User: The target is an SLH domain-containing protein from Atopobiaceae.

Target sequence: MSGYEDGSFGPSKSLARAELAQMLYNRAGNPATNPSDVEKYFSDCDSELFYAKAVAWCAKNGYMRGYDNGKFGPTDVMTREQLAMVLWRMDGSPKVTQDLSSYPDASSISSNMVDAMKWAVKKGAIKGVESNGAKKLDPQGKLERSQAATIFMRLYA

Starting binder: SLDDNSPEARRYRRAFRRAARAAGHVATDRELRGFVVLARRVSAIHGAPLTPRQIAVLLQTGVLLLQL

Predicted starting complex, target first:
Amino acid sequence: MSGYEDGSFGPSKSLARAELAQMLYNRAGNPATNPSDVEKYFSDCDSELFYAKAVAWCAKNGYMRGYDNGKFGPTDVMTREQLAMVLWRMDGSPKVTQDLSSYPDASSISSNMVDAMKWAVKKGAIKGVESNGAKKLDPQGKLERSQAATIFMRLYA
Amino acid sequence: SLDDNSPEARRYRRAFRRAARAAGHVATDRELRGFVVLARRVSAIHGAPLTPRQIAVLLQTGVLLLQL
């Protein structure tokens, strides 16, 4: 057992939507942003919390748009397809040709996220996970922090 | 304390210390250990040792700060 905090070190913890926004904001160099703007975008966000600038910045740039009900879901857990959608938007939402039929779970991708998943696979950012002897996209899978960091690394290194 | 002295762990810690110093921060032992654990897990998921550029991208995410 490591001398680090017992299981609390967090690489296997799920990634919340506000935490993704913070990762994107940090990578962009923490652009000047008014944290009070977060409450103009979303009814469930708080300008005094750590994520305020990051979420406001993501919303301003259209990278993370929130839900149809005016909420962002700052503590909601990200899925793999949702991460692909955010990163795809940051790349300008390019349309790409990529066959996903070799993945047995491709039909489980949300219909509005198929283009983002095709792009993420074509870029090599998502390489699939082994499950029961098959390589799967796992689009509805909850995203661990280390999995998100791996996708970032593949895309931006 | 559990201290990983492998060349790989030392490389990860050096990279973290350099990034922290550039930001005006002295890296703590907890941060150094946490980054080594993160980098090893990312390397395992990726299936290969991490290059210096890949390590730099991990540092840019700030994901370790979310763990604290």
């Amino acid at each position: 057992m490591s001398g680090y905090e017992d299981g609390s070190f967090g690489p296997s913890k799920s990634l919340a939507r506000a935490e993704l926004a913070q990762m994107l904001y940090n990578r962009a160099g923490n652009p000047a942003t008014n944290p009070s703007d977060v409450e103009k975008y979303f009814s469930d966000c708080d300008s005094e919390l750590f994520y305020a600038k990051a979420v406001a910045w993501c919303a301003k740039n259209g990278y993370m748009r929130g839900y149809d009900n005016g909420k962002f879901g700052p503590t909601d857990v990200m899925t793999r397809e949702q991460l692909a959608m955010v990163l795809w938007r940051m790349d300008g939402s390019p349309k790409v040709t990529q066959d996903l039929s070799s993945y047995p779970d491709a039909s489980s991708i949300s219909s509005n996220m198929v283009d983002a998943m095709k792009w993420a696979v074509k870029k090599g950012a998502i390489k699939g996970v082994e499950s029961n002897g098959a390589k799967k996209l796992d689009p509805q899978g909850k995203l661990e922090r280390s999995q998100a960091a791996t996708i970032f690394m593949r895309l931006y290194a | 304390s559990l201290d990983d002295n492998s060349p790989e762990a030392r490389r990860y810690r050096r990279a973290f210390r350099r990034a922290a110093r550039a930001a005006g921060h002295v890296a703590t032992d907890r941060e150094l250990r946490g980054f080594v654990v993160l980098a090893r897990r990312v390397s395992a998921i990726h299936g290969a040792p991490l290059t210096p550029r890949q390590i730099a991208v991990l540092l840019q995410t700030g994901v370790l700060l979310l763990q604290l």

All structures and effects on binding here are computed predictions, not measurements.

What does L38T/Q54W/G62E do to the binder?

Reply: Predicted binding is much weaker. Binder L38 rests against target S146, whereas T38 meets target P11; the binder shifts, and its R41 loses a hydrogen bond to S146. W54 keeps the old contacts and E62 makes no lasting ones, so the smaller threonine may be responsible. The starting binder remains the parent sequence, the best design so far, on which each mutant is built.

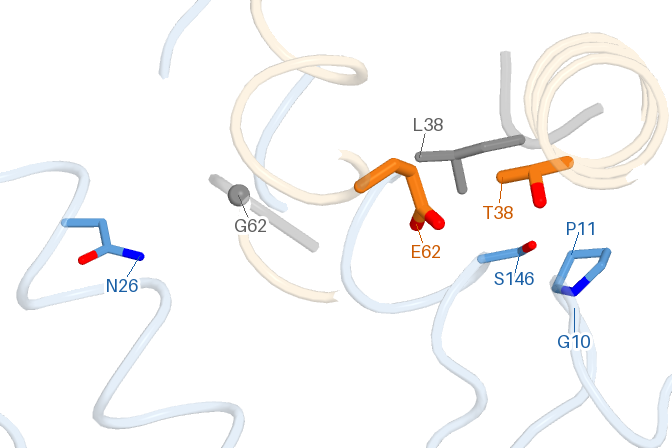
L38T and G62E with target P11, N26 and S146; old side chains are gray, new ones orange and target residues blue. In every panel, a dashed line is a polar contact in that particular model; the text follows the consensus of the predictions, so the two can differ.

User: How about V37W/H46M?

Reply: This is expected to hurt badly. Binder W37 lies more fully against target P11 than valine does, but M46 gives up histidine's hydrogen bond to target R154, and binder I45 loses target S146 and Q147. Those losses seem to outweigh the tryptophan's extra surface.

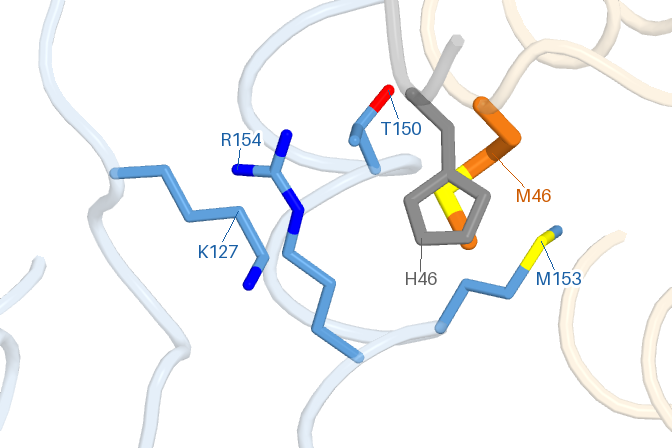
H46M with target T150, M153 and R154.

User: And H46Y/R53Y?

Reply: The pair is predicted to be severely damaging. It replaces binder H46, which touches target M153 and R154, and binder R53, which touches target A157. The mutant cannot be placed reliably, so what the tyrosines do is unknown.

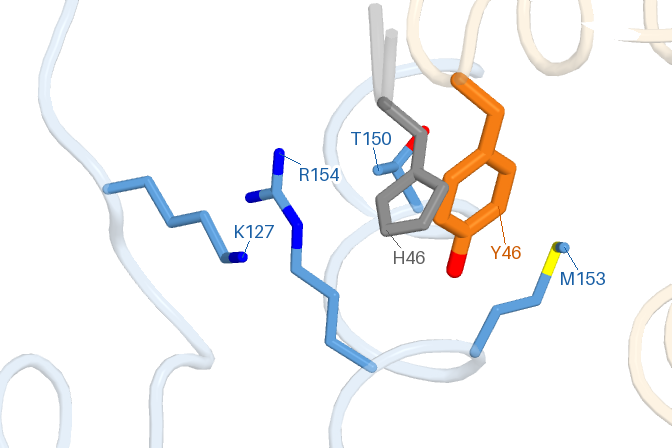
H46Y with target K127, M153 and R154.

User: What happens with R41G/H46N?

Reply: Affinity is expected to fall sharply. Glycine removes binder R41's salt bridge to target E144, its hydrogen bond to target S146 and most of its packing. N46 still hydrogen-bonds to target R154, so that bond alone is evidently not enough. Binder L50 also loses target M153.

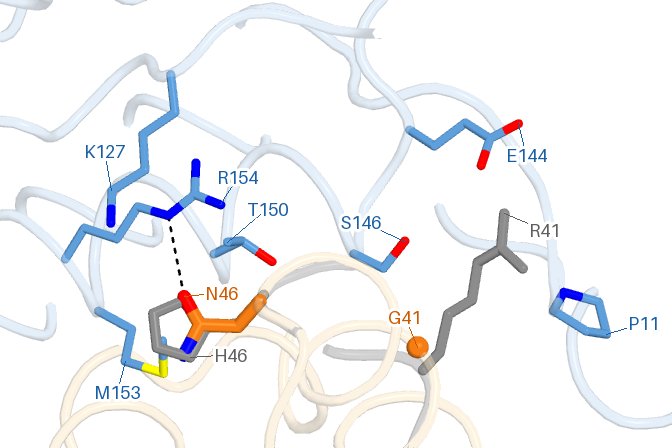
R41G and H46N with target E144, S146, M153 and R154.

User: What about Q54M/V57L?

Reply: Predicted binding is far weaker. Both new side chains keep their predecessors' partners among target M153, Y156 and A157, and hydrogen bonds even appear elsewhere, to target R154 and R27. The contacts do not explain this result.

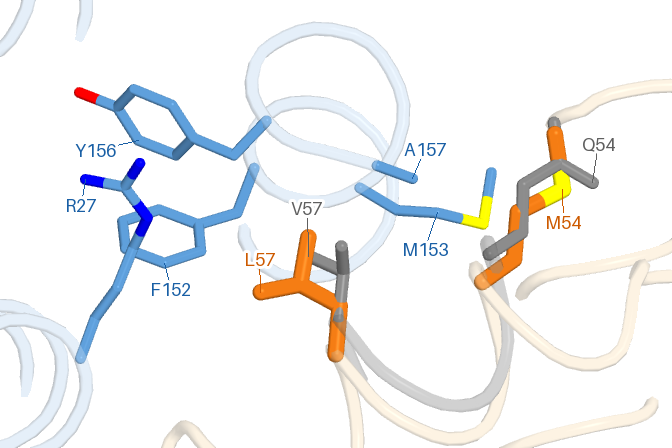
Q54M and V57L with target M153, Y156 and A157.

User: How does I45L/Q60Y/L64F fare?

Reply: It is expected to reduce affinity. Binder I45 spans target S146, Q147 and T150; leucine misses T150, although its backbone gains a hydrogen bond to target R154. Neither new aromatic ring settles on the target, so the changed shape at position 45 is a possible cause.

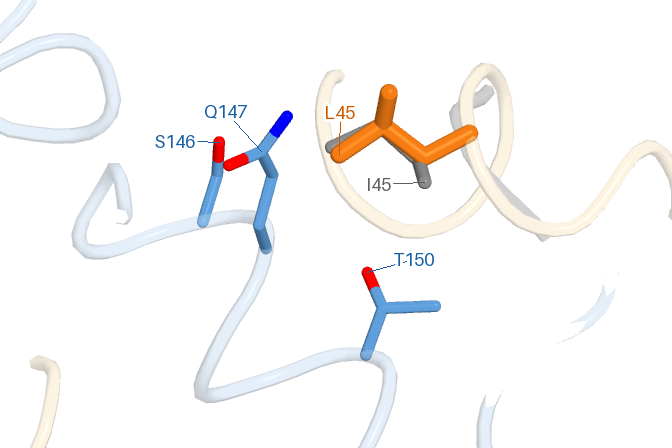
I45L with target S146, Q147 and T150.

User: And H46Y/V57K/Q67V?

Reply: This mutant is predicted to be highly damaging. Binder Y46 loses the hydrogen bond to target R154, K57 loses target Y156, and V67 has no stable partner. The binder also moves, taking its V42 off target T150. Lysine's charge may sit poorly by the nonpolar target M153 and A157.

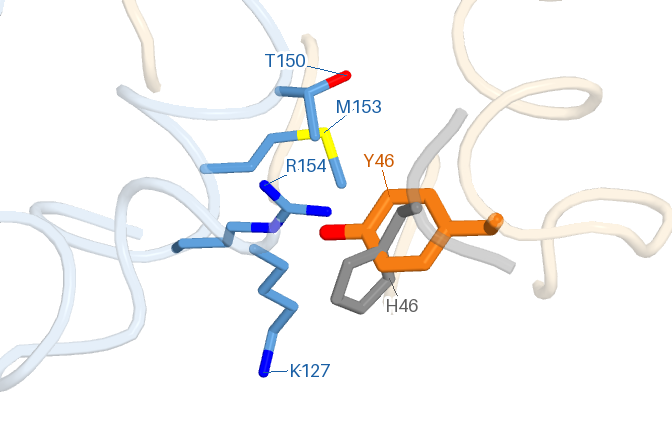
H46Y with target T150, M153 and R154.

User: What does H46Y/R53Q/L68R give?

Reply: Much weaker predicted binding. Binder Q53 adds a hydrogen bond to the backbone of target A157, while R68 only grazes target Q22. Y46 again lacks the bond to target R154. Tyrosine recurs in these poor mutants, suggesting that it cannot stand in for histidine, though it never appears alone.

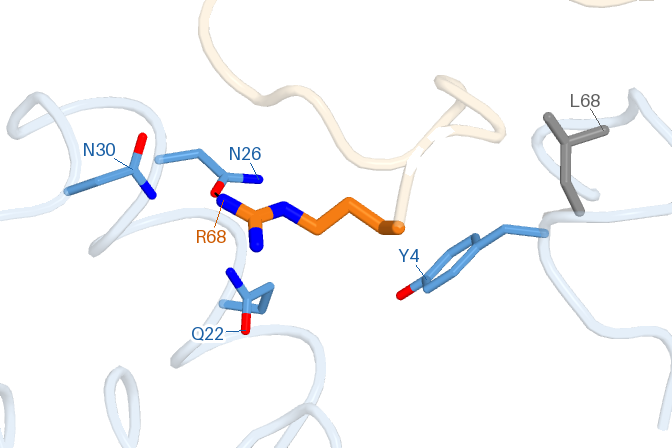
L68R with target Y4, Q22 and N26, the old binder overlaid on the new pose.

User: How about R33Y/Q60Y/T61M?

Reply: These replacements are predicted to be tolerated, with binding about level. Binder Y60 now lies against target R27 and hydrogen-bonds to its backbone, M61 keeps threonine's contact with target F152, and Y33 has no steady partner. The added contacts bring no net gain, so the parent sequence stays.

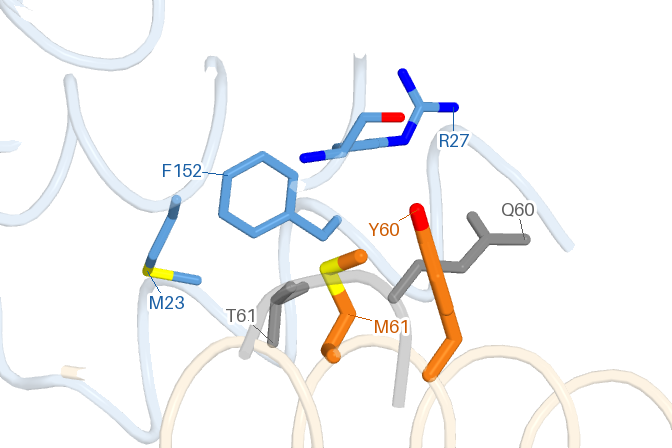
Q60Y and T61M with target M23, R27 and F152.

User: And R30K/I45M/L66I?

Reply: Expected affinity is essentially unchanged. The binder shifts, bringing its I66 and L65 onto target F9. Meanwhile K30 loses target Y4, M45 loses target T150, and binder T61 leaves target F152. New hydrophobic contact may offset those losses, but nothing is carried forward.

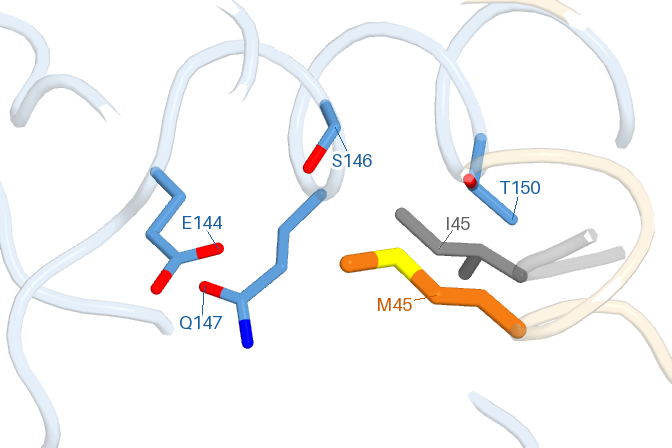
I45M with target S146, Q147 and T150.

User: What is the effect of V42N/Q54L?

Reply: It is expected to hurt greatly. In the parent sequence, V42 sits on target T150 and M153, and Q54 on target M153 and A157. Burying a polar amide in valine's place could be costly, but the mutant has no dependable modelled arrangement to confirm this.

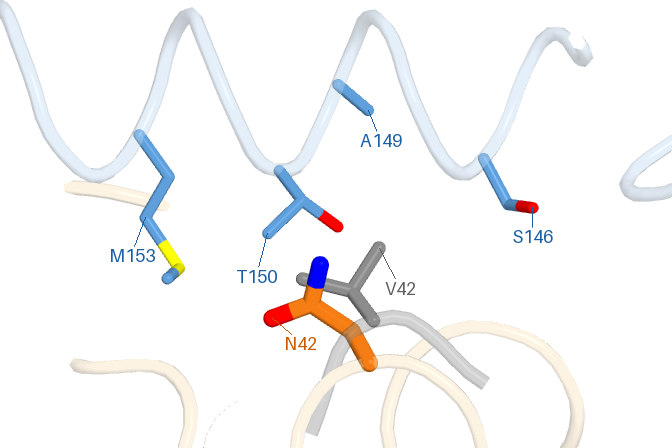
V42N overlaid on the earlier design's pose, with target A149, T150 and M153.

User: What about R33M/R41K/Q54R?

Reply: Predicted binding is weaker. Binder K41 keeps arginine's charge and packing, but trades its polar links to target E144 and S146 for a hydrogen bond to target S12. R54 keeps the old contacts, and M33 makes no lasting ones. The lost links or the new positive charge beside target M153 could be responsible.

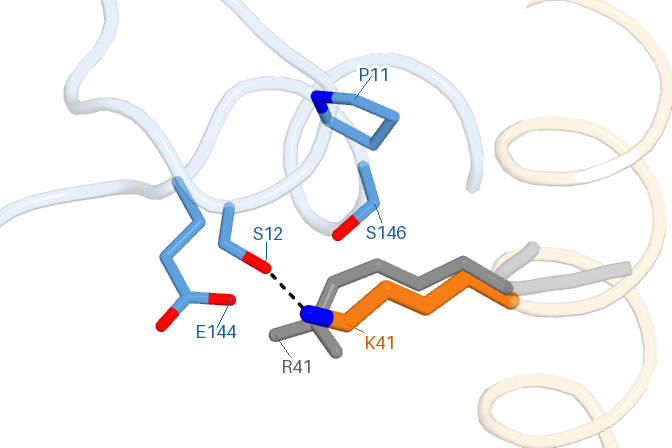
R41K with target P11, S12, E144 and S146.

User: And I45T/Q54V/T61G?

Reply: A large loss of affinity is expected, and the binder's position becomes uncertain. Every replacement shrinks an interface residue: binder I45 lies on target S146, Q147 and T150, Q54 on target M153 and A157, and T61 on target F152. Lost packing is a plausible explanation.

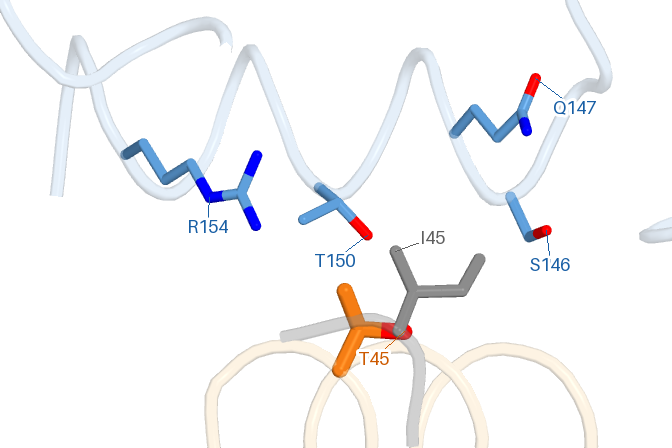
I45T with target S146, Q147 and T150.

User: How does L58R/Q67R do?

Reply: It is predicted to be very damaging, with no trustworthy placement on the target. In the parent sequence, L58 contacts target A149, while Q67 merely brushes target Y4. A long, charged arginine probably fits badly against that small nonpolar residue, making L58R the likelier cause.

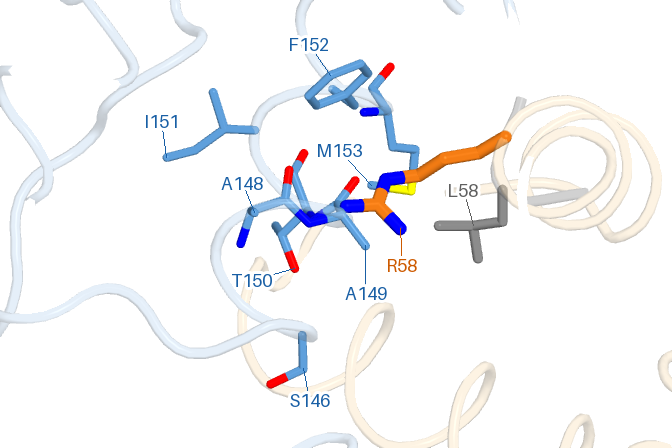
L58R overlaid on the earlier design's pose, with target A149, F152 and M153.

User: What happens with L38I/L66Y?

Reply: This is expected to reduce affinity. Binder residue 38 moves from target S146 to P11, the binder shifts, and its R41 loses the hydrogen bond to S146, much as in the L38T mutant. Y66 only skims target M1 and seems to offer little in return.

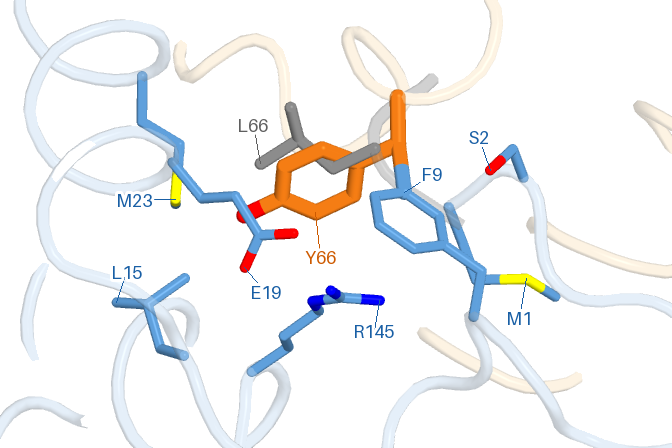
L66Y with target M1, F9 and R145.

User: And L38V/V42I?

Reply: Binding is predicted to be weaker. Binder I42 adds target S146 and A149 to valine's contacts, but V38 leaves S146 for target F9 as the binder moves. Threonine, isoleucine and valine all branch next to the backbone, and each accompanies a shift, suggesting that position 38 suits leucine's shape.

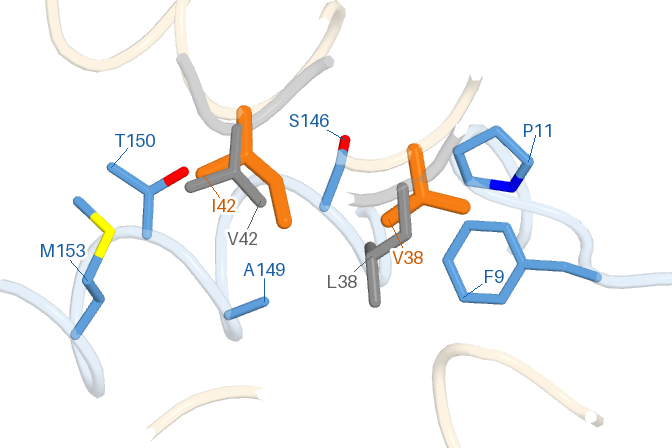
L38V and V42I with target F9, S146, A149 and T150.

User: What does T61I/Q67R do?

Reply: It is predicted to be advantageous, and becomes the parent sequence. Where binder T61 touches only target F152, isoleucine reaches target A149, F152 and M153, a nonpolar patch that plausibly prefers hydrocarbon to a hydroxyl. R67 settles against target N26 and binder F16 gains target F9, although binder V57 loses M153. Neither replacement can take sole credit.

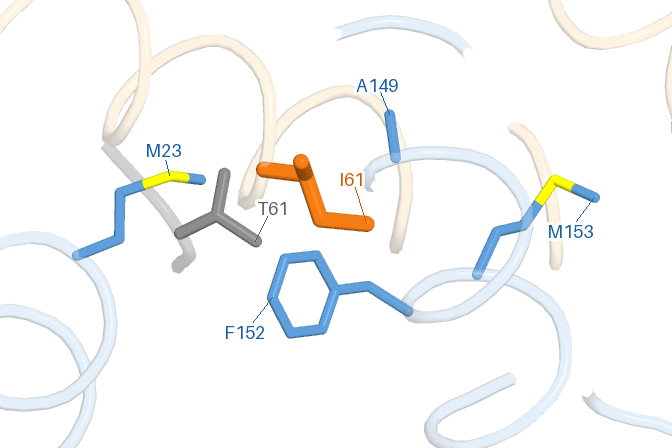
T61I with target A149, F152 and M153.

User: What about R30E/Q54E/L59G on that parent sequence?

Reply: It is expected to enhance affinity, and all three replacements are kept. Binder R30 lies against target G7 in the parent sequence, whereas E30 only grazes target S8. E54 keeps glutamine's contact with target M153, and position 59 has no steady partner before or after. These contacts do not explain the gain; reducing the binder's positive charge might contribute.

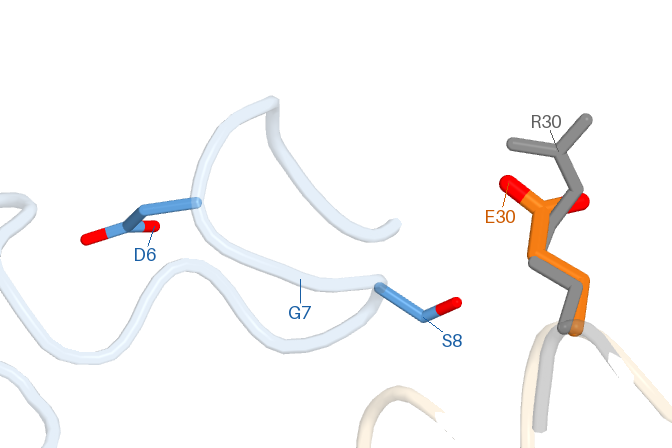
R30E with target D6, G7 and S8.

User: Which design is best overall, and what does this target want?

Reply: The best carries R30E/Q54E/L59G/T61I/Q67R. Its predicted binding is far stronger than the starting binder's, and its interface is modelled with confidence.

Final binder: SLDDNSPEARRYRRAFRRAARAAGHVATDEELRGFVVLARRVSAIHGAPLTPREIAVLGQIGVLLLRL

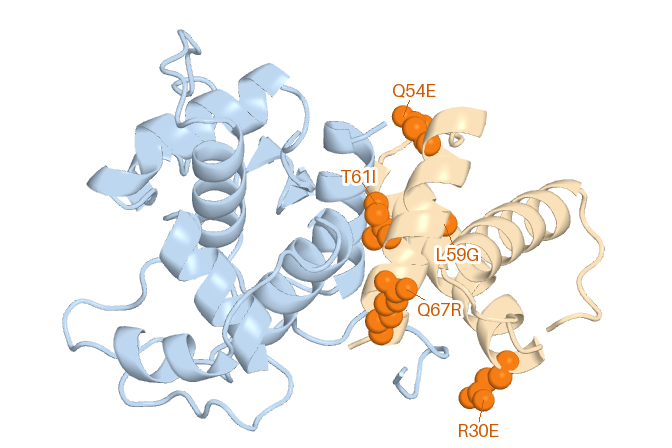
The final complex, with the target pale blue, the binder pale orange and side chains that differ from the start as orange spheres.

The predictions favor nonpolar coverage of the target helix running from R145 to Y156. From the binder's second helix, L38 and R41 meet target S146, V42 and I45 cover target T150, and H46 both lies on target M153 and hydrogen-bonds to target R154. From the third helix, V57 meets target Y156 and A157, and I61 covers target A149, F152 and M153. A neighboring patch around target F9 and M23 takes further hydrophobic side chains: binder F16, F35, L64, L65, L66 and L68.

Because the replacements come in groups, preferences at single binder positions are inferences. The predictions favor leucine at 38 and 58, arginine at 41, valine at 42 and 57, histidine at 46, and isoleucine at 45 and 61, where methionine also appears tolerated. At 54, glutamate is the only replacement found in an improved mutant. They disfavor branching next to the backbone at 38, polar side chains at 42 and 45, positive charge at 57 and 58, and giving up R41 or H46.